What a binder needs along one face of a Dabb family protein

Two chains are on the board today. The first is the target, a Dabb family protein from an Acidimicrobiales bacterium, in a stretch that may be one domain of it: MAIRHVVCFKFVDDVDPASVEALRDALAELGASLGEVLTYELGRDVGANAASWDFAVSATFGDAAGYLSYRDNPRHQEIISEMVNPITAERVSVQFEL

The second is the binder, an 82-residue minibinder, as it stands before any change: GNEENEEEQEEEIREVKAEIERIIRMIEDPNYDKVYVLRIIRRLLRRVKRMLRRASPRGRKRIRRLLRILYSLRNMVRGNDF

The two are predicted to dock like this:
């Protein structure tokens, strides 16, 4: 069964915009490089609603194993540790069947 | 902004720094209790957020730094399963 993974981030108040851009670029490169990733869309909130968080990733995989391969990918884990965790105040995610 | 408020703020910053150092020492043990450590971090986050709301202009930047350290520790301890 095809899977959609969505994650949303709320960054720290004083986040450096350059750090967000670097994160965006690294994730986009990762998503494009992995065969298990069918679609990979991400970006900053457009500012339409005051209560919206700051950034999201939406990606699809052919099955749960593809998602887990992406999740556990060493470069993905490195990006999380070095680029996500230092600037993120809150995060939430869900994986659901398409 | 008076000097009494600044002195109380300095003491709170020192206390939070000491707690952060204890957390760092605890997580050096690869078998540390994640649930216990996360509870401590969450309690400190609430405290530091209260401190930030009351902060003098001089203390605000230092308190924000404590907040960032605590978020980073929580993220690390929680794990990278997303």
């Amino acid at each position: 069964m095809a899977i959609r993974h969505v994650v949303c981030f709320k960054f720290v108040d004083d986040v450096d915009p350059a750090s967000v851009e670097a994160l965006r670029d690294a994730l986009a490169e990762l998503g494009a490089s992995l065969g298990e990733v069918l679609t990979y869309e991400l970006g900053r909130d457009v500012g339409a609603n005051a209560a919206s968080w700051d950034f999201a990733v939406s990606a699809t995989f052919g099955d749960a194993a593809g998602y887990l391969s992406y999740r556990d990918n060493p470069r993905h884990q490195e990006i999380i540790s070095e680029m996500v965790n230092p600037i993120t105040a809150e995060r939430v995610s869900v994986q659901f069947e398409l | 902004g008076n000097e009494e408020n600044e002195e109380e703020q300095e003491e709170e910053i020192r206390e939070v720094k000491a707690e952060i150092e204890r957390i760092i020492r605890m997580i050096e043990d690869p078998n540390y209790d994640k649930v216990y450590v996360l509870r401590i971090i969450r309690r400190l986050l609430r405290r530091v957020k209260r401190m930030l709301r009351r902060a003098s202009p001089r203390g605000r930047k230092r308190i924000r730094r404590l907040l960032r350290i605590l978020y980073s520790l929580r993220n690390m301890v929680r794990g990278n399963d997303f």

Where do they meet? On the target, the site combines helix residues such as Gln77, Ile80, Ser81 and Val84, strand residues such as Phe9, Ala89, Glu90 and Arg91, and loop residues including Val12, Asp13, Asp14, Asn85, Pro86 and Thr88. It is greasy in places, acidic in others, with exposed backbone between.

The binder meets it with its third helix and the short tail after it. Binder Arg68 pairs with the target's Asp14, and binder Arg74 with the target's Glu90. Binder Tyr71 lies against the target's Val12 and Ala89, binder Asn75 and Asn80 form hydrogen bonds, and binder Phe82 sits among the target's Phe9, Ile80, Val84 and Arg91.

Every structure and every outcome here, whether a gain, a loss or no change, is a computed estimate, not a measurement. Each round tries its replacements on the best design so far.

Q: Is binding impaired by tyrosine in place of Phe82, in the binder's tail?
A: Yes, it is predicted to be impaired, and the starting design stays the best so far. Phe82 rests against the target's Phe9, Ile80, Val84 and Arg91; with tyrosine, the model finds no placement it can trust. A likely reason is the added hydroxyl, a polar group facing mostly nonpolar neighbours.

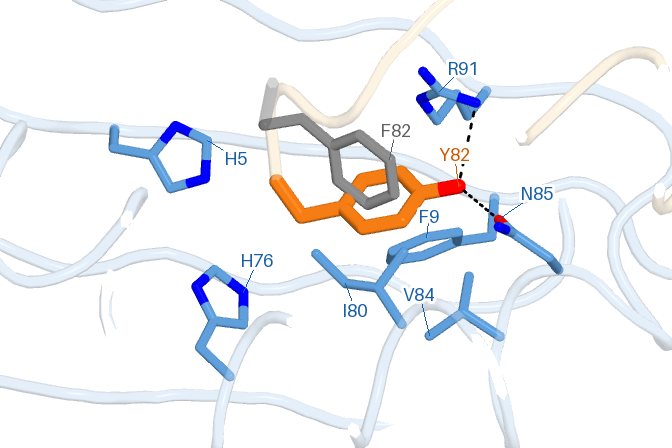
Tyrosine (orange) in place of the binder's Phe82 (gray), with target residues His5, Phe9, His76, Ile80, Val84, Asn85 and Arg91 in blue. In every panel, a dashed line is a polar contact in that particular model; only those that persist from model to model count as bonds in the text.

Q: Where does the variant with methionine in place of Arg74, alanine in place of Arg78 and glutamine in place of Asn80 stand relative to the best design so far in binding the target?
A: Far behind it, by prediction, so the starting design is kept. Arg74 gives up a salt bridge to the target's Glu90 and a hydrogen bond to the backbone of Ala89. Asn80 had bonded to the target's Gln77, Ser81 and Asn85, while Arg78 sat near the target's Arg91, a like charge. The complex is no longer placed reliably, and the round cannot say which replacement does the damage.

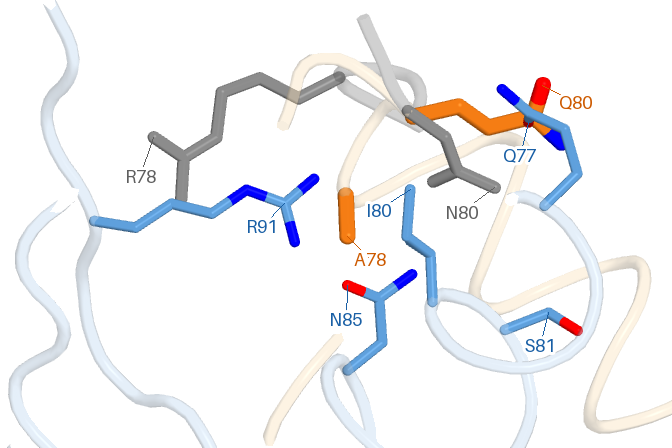
Glutamine in place of the binder's Asn80 and alanine in place of Arg78, near the target's Gln77, Ile80, Ser81, Asn85 and Arg91.

Q: Categorise tyrosine in place of Ser72, on the third helix: affinity-enhancing, affinity-reducing or affinity-neutral?
A: Affinity-enhancing, by a large predicted margin, and tyrosine is carried forward. Serine makes only slight contact with the target's Asn85 and Pro86; tyrosine lies firmly against both. The gain probably comes from size: a broad aromatic ring covers a loop that serine is too small to cover.

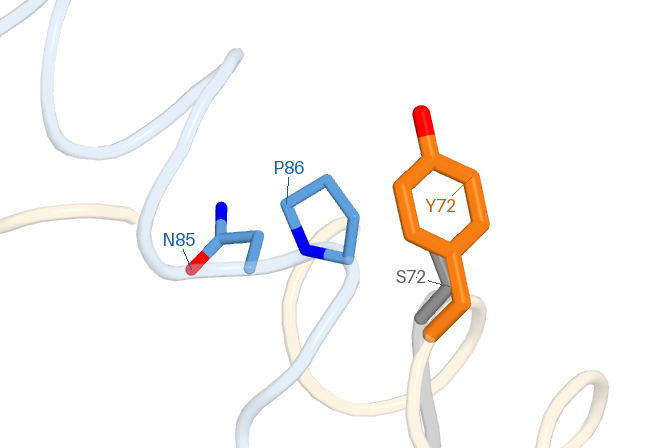
Tyrosine in place of the binder's Ser72, beside the target's Asn85 and Pro86.

Q: Is binding impaired by valine in place of Met76, one turn further along that helix?
A: Not at all; it is predicted to be enhanced, and valine joins the best design so far. The contacts at the position itself do not explain this, since both side chains only graze the target's Asn85. Elsewhere, binder Arg78 now lies against the target's Arg91, while binder Tyr71 loses its contact with the target's Val12.

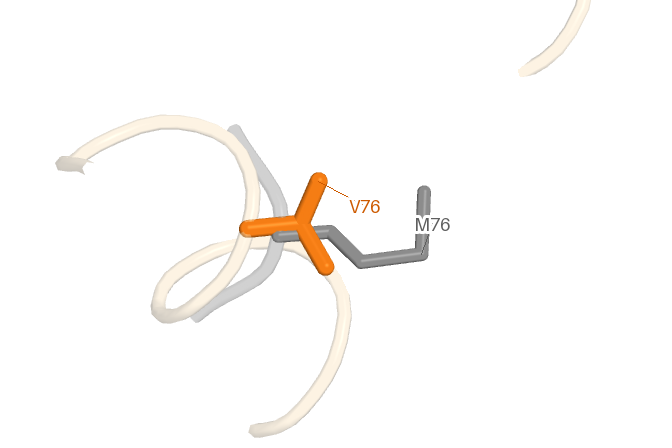
Valine in place of the binder's Met76, with no target residue close enough to be drawn.

Q: Where does the variant with lysine in place of Arg74 stand relative to the best design so far?
A: About level with it in predicted binding, so the arginine stays. Lysine keeps both of arginine's interactions, the salt bridge to the target's Glu90 and the hydrogen bond to the backbone of Ala89. The shared positive charge is the likely reason the swap is tolerated.

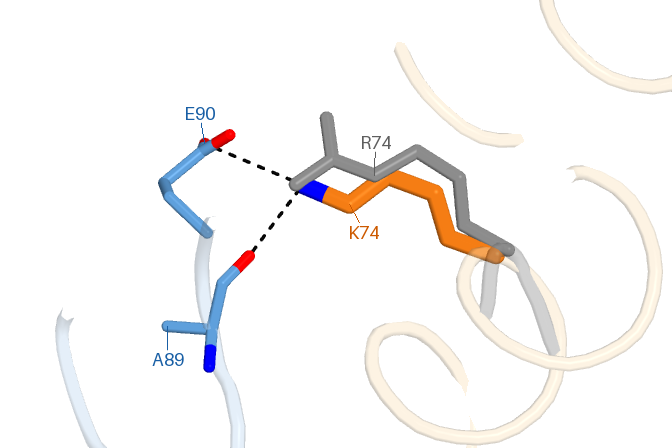
Lysine in place of the binder's Arg74, with the target's Ala89 and Glu90.

Q: Categorise glutamine in place of Arg78, near the end of the third helix: enhancing, reducing or neutral?
A: Affinity-reducing, the prediction says, and the best design so far is unchanged. Arg78 lies against the target's Arg91 and bonds to its backbone, despite the like charges. Glutamine hardly reaches that residue, plausibly because it is shorter. Binder Tyr71 regains contact with the target's Val12, but that does not make up the loss.

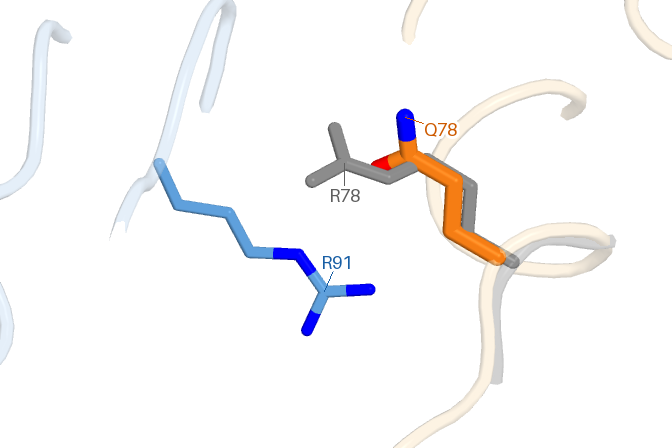
Glutamine in place of the binder's Arg78, with the target's Arg91.

Q: Is binding impaired by histidine in place of Arg74?
A: Yes, it is predicted to be impaired, and arginine is retained. Histidine holds no steady contact with the target, so the salt bridge to Glu90 and the bond to the backbone of Ala89 both go. Histidine is shorter than arginine or lysine and usually carries little positive charge, which may be why it fails where lysine holds.

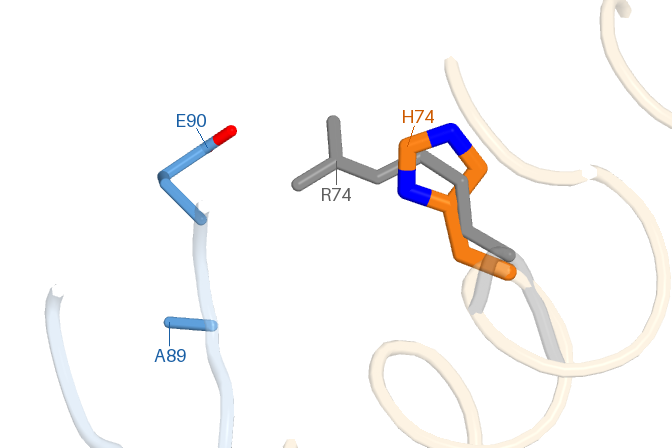
Histidine in place of the binder's Arg74, with the target's Ala89 and Glu90.

Q: Where does the variant with valine in place of Tyr71, in the middle of the binding helix, stand relative to the best design so far?
A: Far behind it in predicted binding, so Tyr71 remains. Tyrosine rests against the target's Ala89; valine only brushes Val12, Thr88 and Ala89, and binder Arg78 loses its contact with the target's Arg91. Valine is probably too small to fill the space the ring occupied.

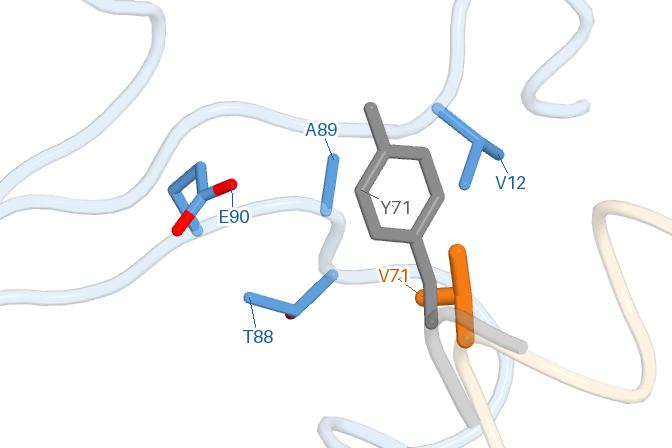
Valine in place of the binder's Tyr71, with the target's Val12, Thr88, Ala89 and Glu90.

Q: Categorise this trio: histidine in place of Tyr71, glutamine in place of Asn75 and tyrosine in place of Asn80.
A: Strongly affinity-reducing, by prediction, and none of the three is kept. Asn75 bonds to the backbone of the target's Asn85 and Thr88, Asn80 bonds to Gln77, Ser81 and Asn85, and Tyr71 lies on Ala89. All three contact points change at once and no dependable placement results, so the blame cannot be divided.

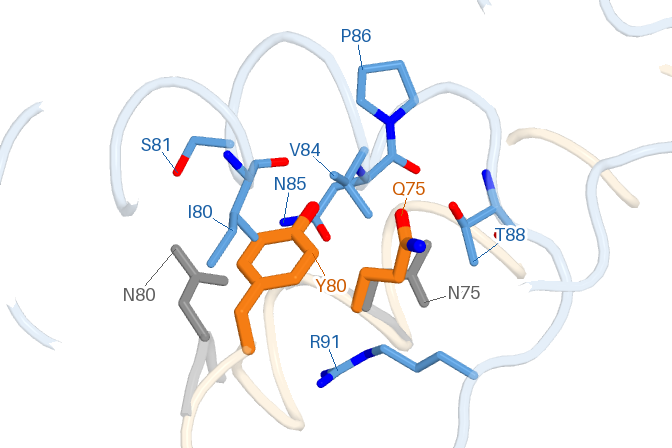
Tyrosine in place of the binder's Asn80 and glutamine in place of Asn75, laid onto the earlier design's pose, near the target's Ile80, Ser81, Val84, Asn85, Pro86, Thr88 and Arg91.

Q: Is binding impaired by glutamate in place of Arg42, asparagine in place of Arg68 and tryptophan in place of Phe82, made together?
A: No, it is predicted to be enhanced, and all three move into the best design so far. Residue 42 touches nothing on the target before or after. Asn68 keeps contact with the target's Val12 and trades a salt bridge with Asp14 for a hydrogen bond, while binder Arg64 now pairs with the target's Asp13. Trp82 keeps all of phenylalanine's neighbours and adds Val7, as a larger aromatic surface might. Binder Arg78 and Gly79 lose their contacts with the target's Arg91. The gain belongs to the trio, not to any one member.

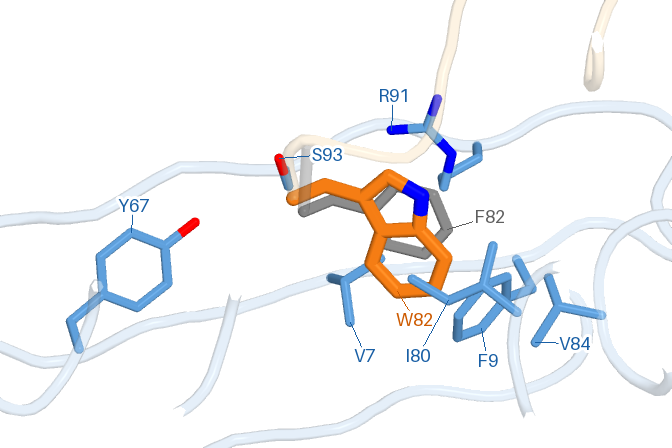
Tryptophan in place of the binder's Phe82, among the target's Val7, Phe9, Tyr67, Ile80, Val84, Arg91 and Ser93.

Q: Where does the variant with glutamate in place of Arg74 stand relative to the best design so far?
A: Far behind it, as modelled, and arginine stays. The salt bridge to the target's Glu90 cannot survive a reversal of charge, and no trustworthy placement emerges. Repulsion between two negative side chains is the likely cause.

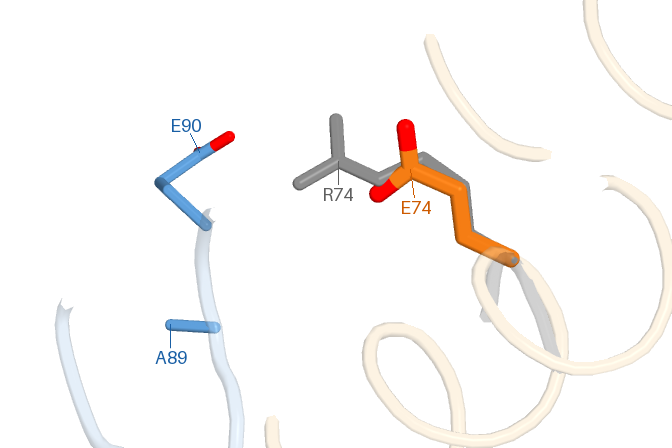
Glutamate in place of the binder's Arg74, laid onto the earlier design's pose, with the target's Ala89 and Glu90.

Q: Categorise valine in place of Ile23, on the first helix.
A: Affinity-neutral, or very nearly, in the prediction; isoleucine is kept. Neither side chain has steady contact with the target, which fits the small effect.

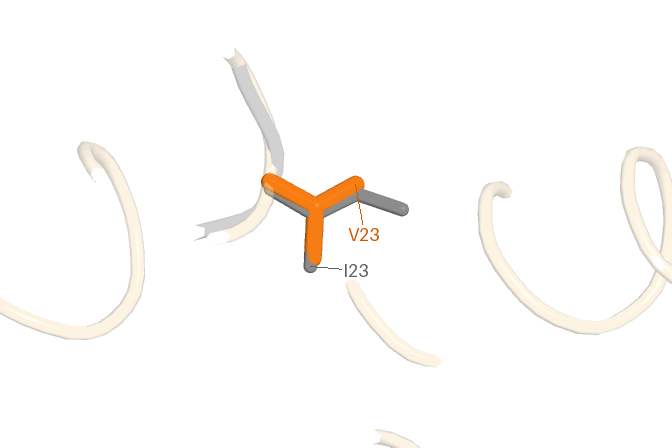
Valine in place of the binder's Ile23, with no target residue close enough to be drawn.

Q: Is binding impaired by isoleucine in place of Lys49, tryptophan in place of Arg64 and methionine in place of Tyr72, as a set?
A: Yes, severely, according to the prediction, and the set is dropped. Arg64 holds a salt bridge to the target's Asp13 and lies against Asp14, Tyr72 covers Asn85 and Pro86, and Lys49 just touches Glu90. Two positive charges leave an acidic area and an aromatic ring leaves the loop, but their shares cannot be separated.

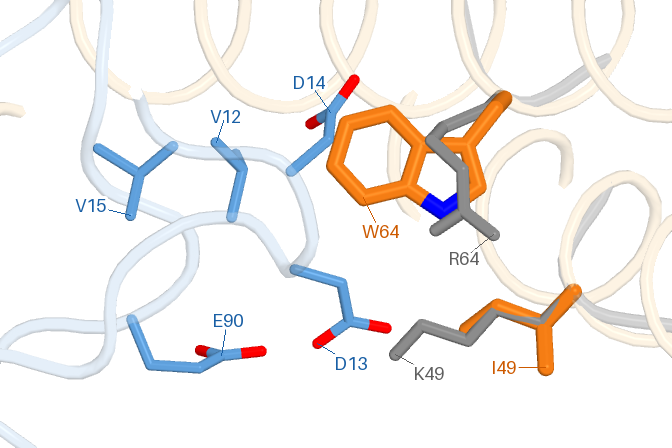
Tryptophan in place of the binder's Arg64 and isoleucine in place of Lys49, laid onto the earlier design's pose, near the target's Val12, Asp13, Asp14, Val15 and Glu90.

Q: Where does the variant with glycine in place of Asn31, in a loop of the binder, stand relative to the best design so far?
A: Roughly level with it in predicted binding, so asparagine stays. This loop position has no steady contact with the target in either form.

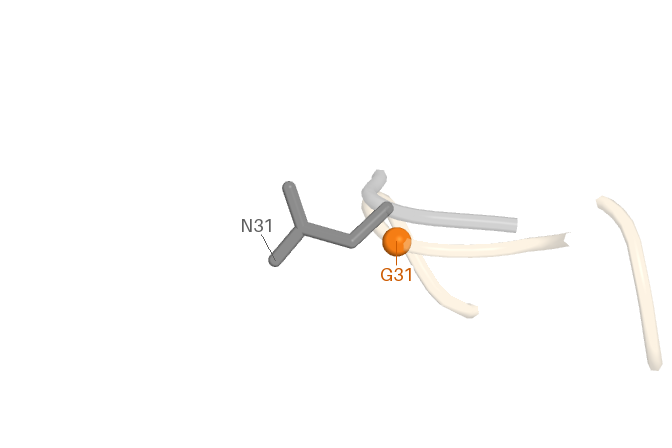
Glycine in place of the binder's Asn31, with no target residue close enough to be drawn.

Q: Categorise leucine in place of Arg64, isoleucine in place of Tyr71 and lysine in place of Arg74, taken together.
A: Strongly affinity-reducing, by prediction; the best design so far stands. Lysine at 74 was tolerated alone in an earlier background, so suspicion falls on the other two: the lost charge facing the target's Asp13 and the lost ring against Ala89. That remains an inference, because the round does not test them apart.

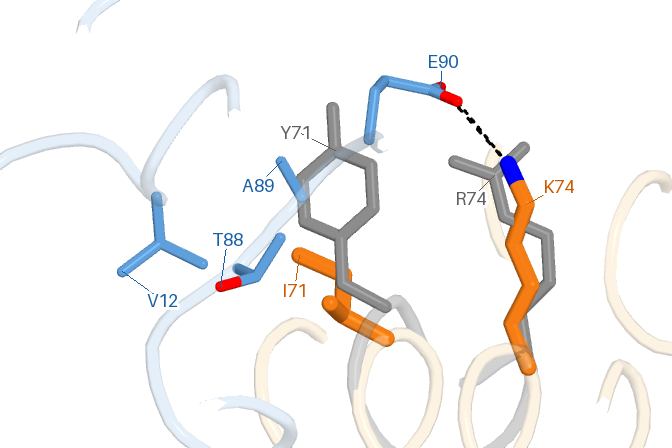
Isoleucine in place of the binder's Tyr71 and lysine in place of Arg74, with the target's Val12, Thr88, Ala89 and Glu90.

Q: Is binding impaired by alanine in place of Arg53, on the second helix?
A: No, it is predicted to be preserved, near enough, and arginine remains. Arg53 has no steady contact with the target, so there is no direct interaction to lose.

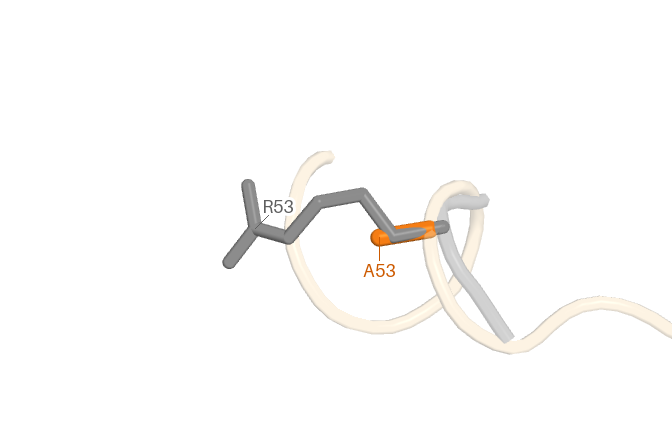
Alanine in place of the binder's Arg53, with no target residue close enough to be drawn.

Q: Where does the variant with arginine in place of Tyr71, glutamate in place of Arg74 and glycine in place of Arg78 stand relative to the best design so far?
A: Far behind it in predicted binding, and nothing is carried over. Glutamate at 74 is already costly alone, again facing the target's Glu90. Tyr71 also gives up its ring against Ala89, whereas Arg78 has no steady contact left to lose. How much the changes at 71 and 78 add is unknown.

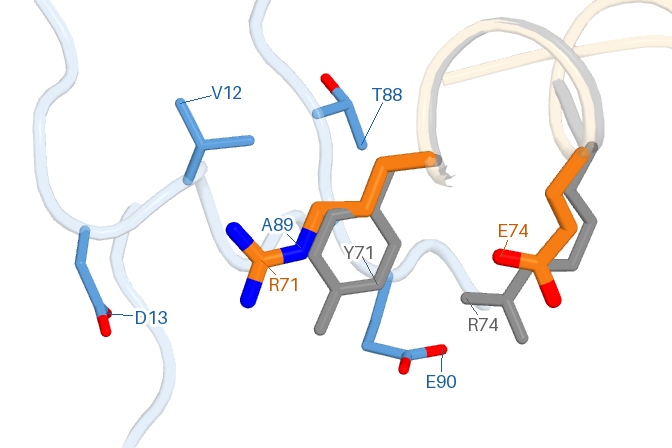
Arginine in place of the binder's Tyr71 and glutamate in place of Arg74, laid onto the earlier design's pose, near the target's Val12, Asp13, Thr88, Ala89 and Glu90.

Q: Categorise histidine in place of Arg64, lysine in place of Tyr71 and glutamine in place of Asn80.
A: Affinity-reducing, and heavily so, in the prediction; all three originals stay. At stake are Arg64's salt bridge to the target's Asp13, Tyr71's contact with Ala89, and Asn80's bonds to Gln77 and Ser81. No reliable placement survives, and no single replacement can be blamed.

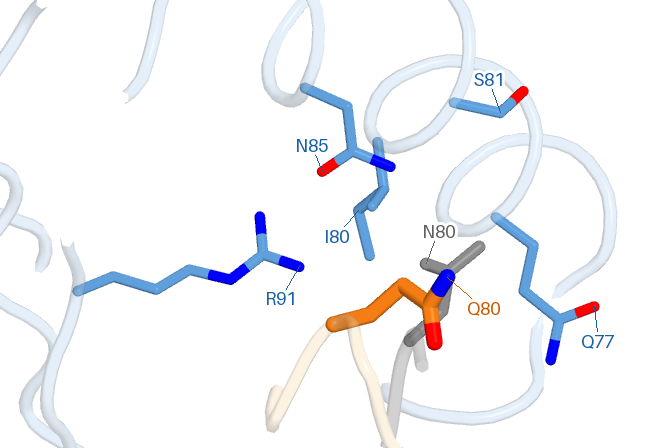
Glutamine in place of the binder's Asn80, near the target's Gln77, Ile80, Ser81, Asn85 and Arg91.

Q: Is binding impaired by lysine in place of Leu52, on the second helix?
A: No, it is predicted to be about preserved, and leucine is kept. Lysine gains a salt bridge to the target's Asp13, but binder Arg64 loses its own to the same residue. One positive partner seems to replace another, which would explain why little changes.

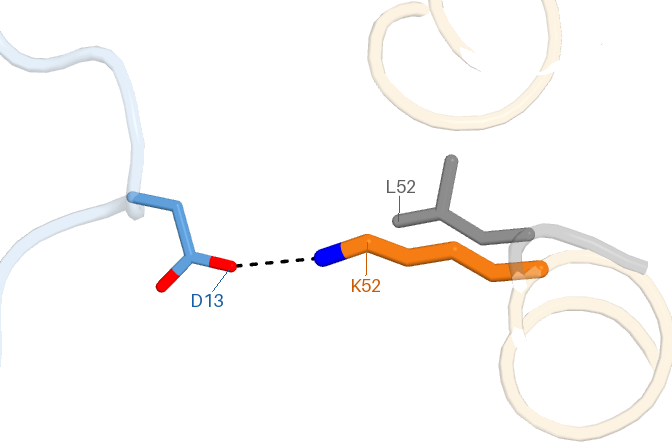
Lysine in place of the binder's Leu52, with the target's Asp13.

The best design overall is therefore the one that carries Tyr72, Val76, Glu42, Asn68 and Trp82, predicted to bind far better than the starting design: GNEENEEEQEEEIREVKAEIERIIRMIEDPNYDKVYVLRIIERLLRRVKRMLRRASPRGRKRIRRLLNILYYLRNVVRGNDW

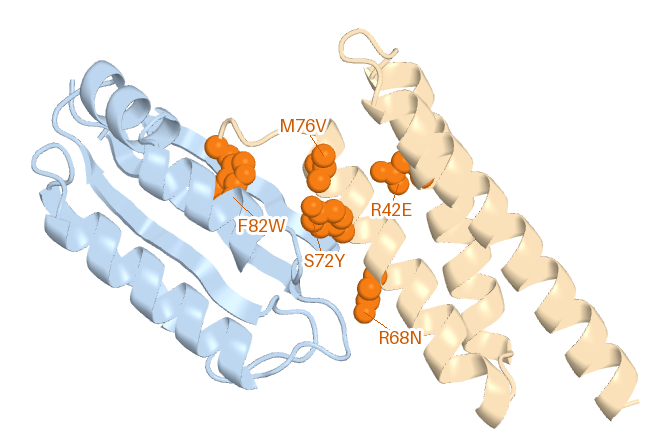
The whole final complex, target in pale blue and binder in pale orange, with the side chains that differ from the start as orange spheres.

So what does this target want from a binder? The predictions favor a long, positive side chain at binder position 74, facing the target's Glu90: arginine and lysine serve, histidine is weaker, and glutamate is to be avoided. They favor tyrosine at 71, against Ala89; valine alone costs a great deal, and every other choice there appears only in losing groups. At 72, a tyrosine over the target's Asn85 and Pro86 is much better than serine.

In the tail, position 82 wants a large aromatic that suits a mostly nonpolar pocket. Tyrosine does worse than phenylalanine, and tryptophan looks promising, though it arrives with two other replacements. Asparagine at 75 and 80, with its hydrogen bonds, and arginine at 64, near Asp13 and Asp14, are sensible to keep, but their alternatives are tested only in groups. Asparagine at 68 is acceptable within its winning trio.

Two cautions remain. Valine at 76 helps without a clear contact to explain it, and arginine at 78 matters in one background yet has no steady contact in the final design. Positions 23, 31 and 53, away from the interface, tolerate the single changes tried, and effort is better spent on the third helix and the tail.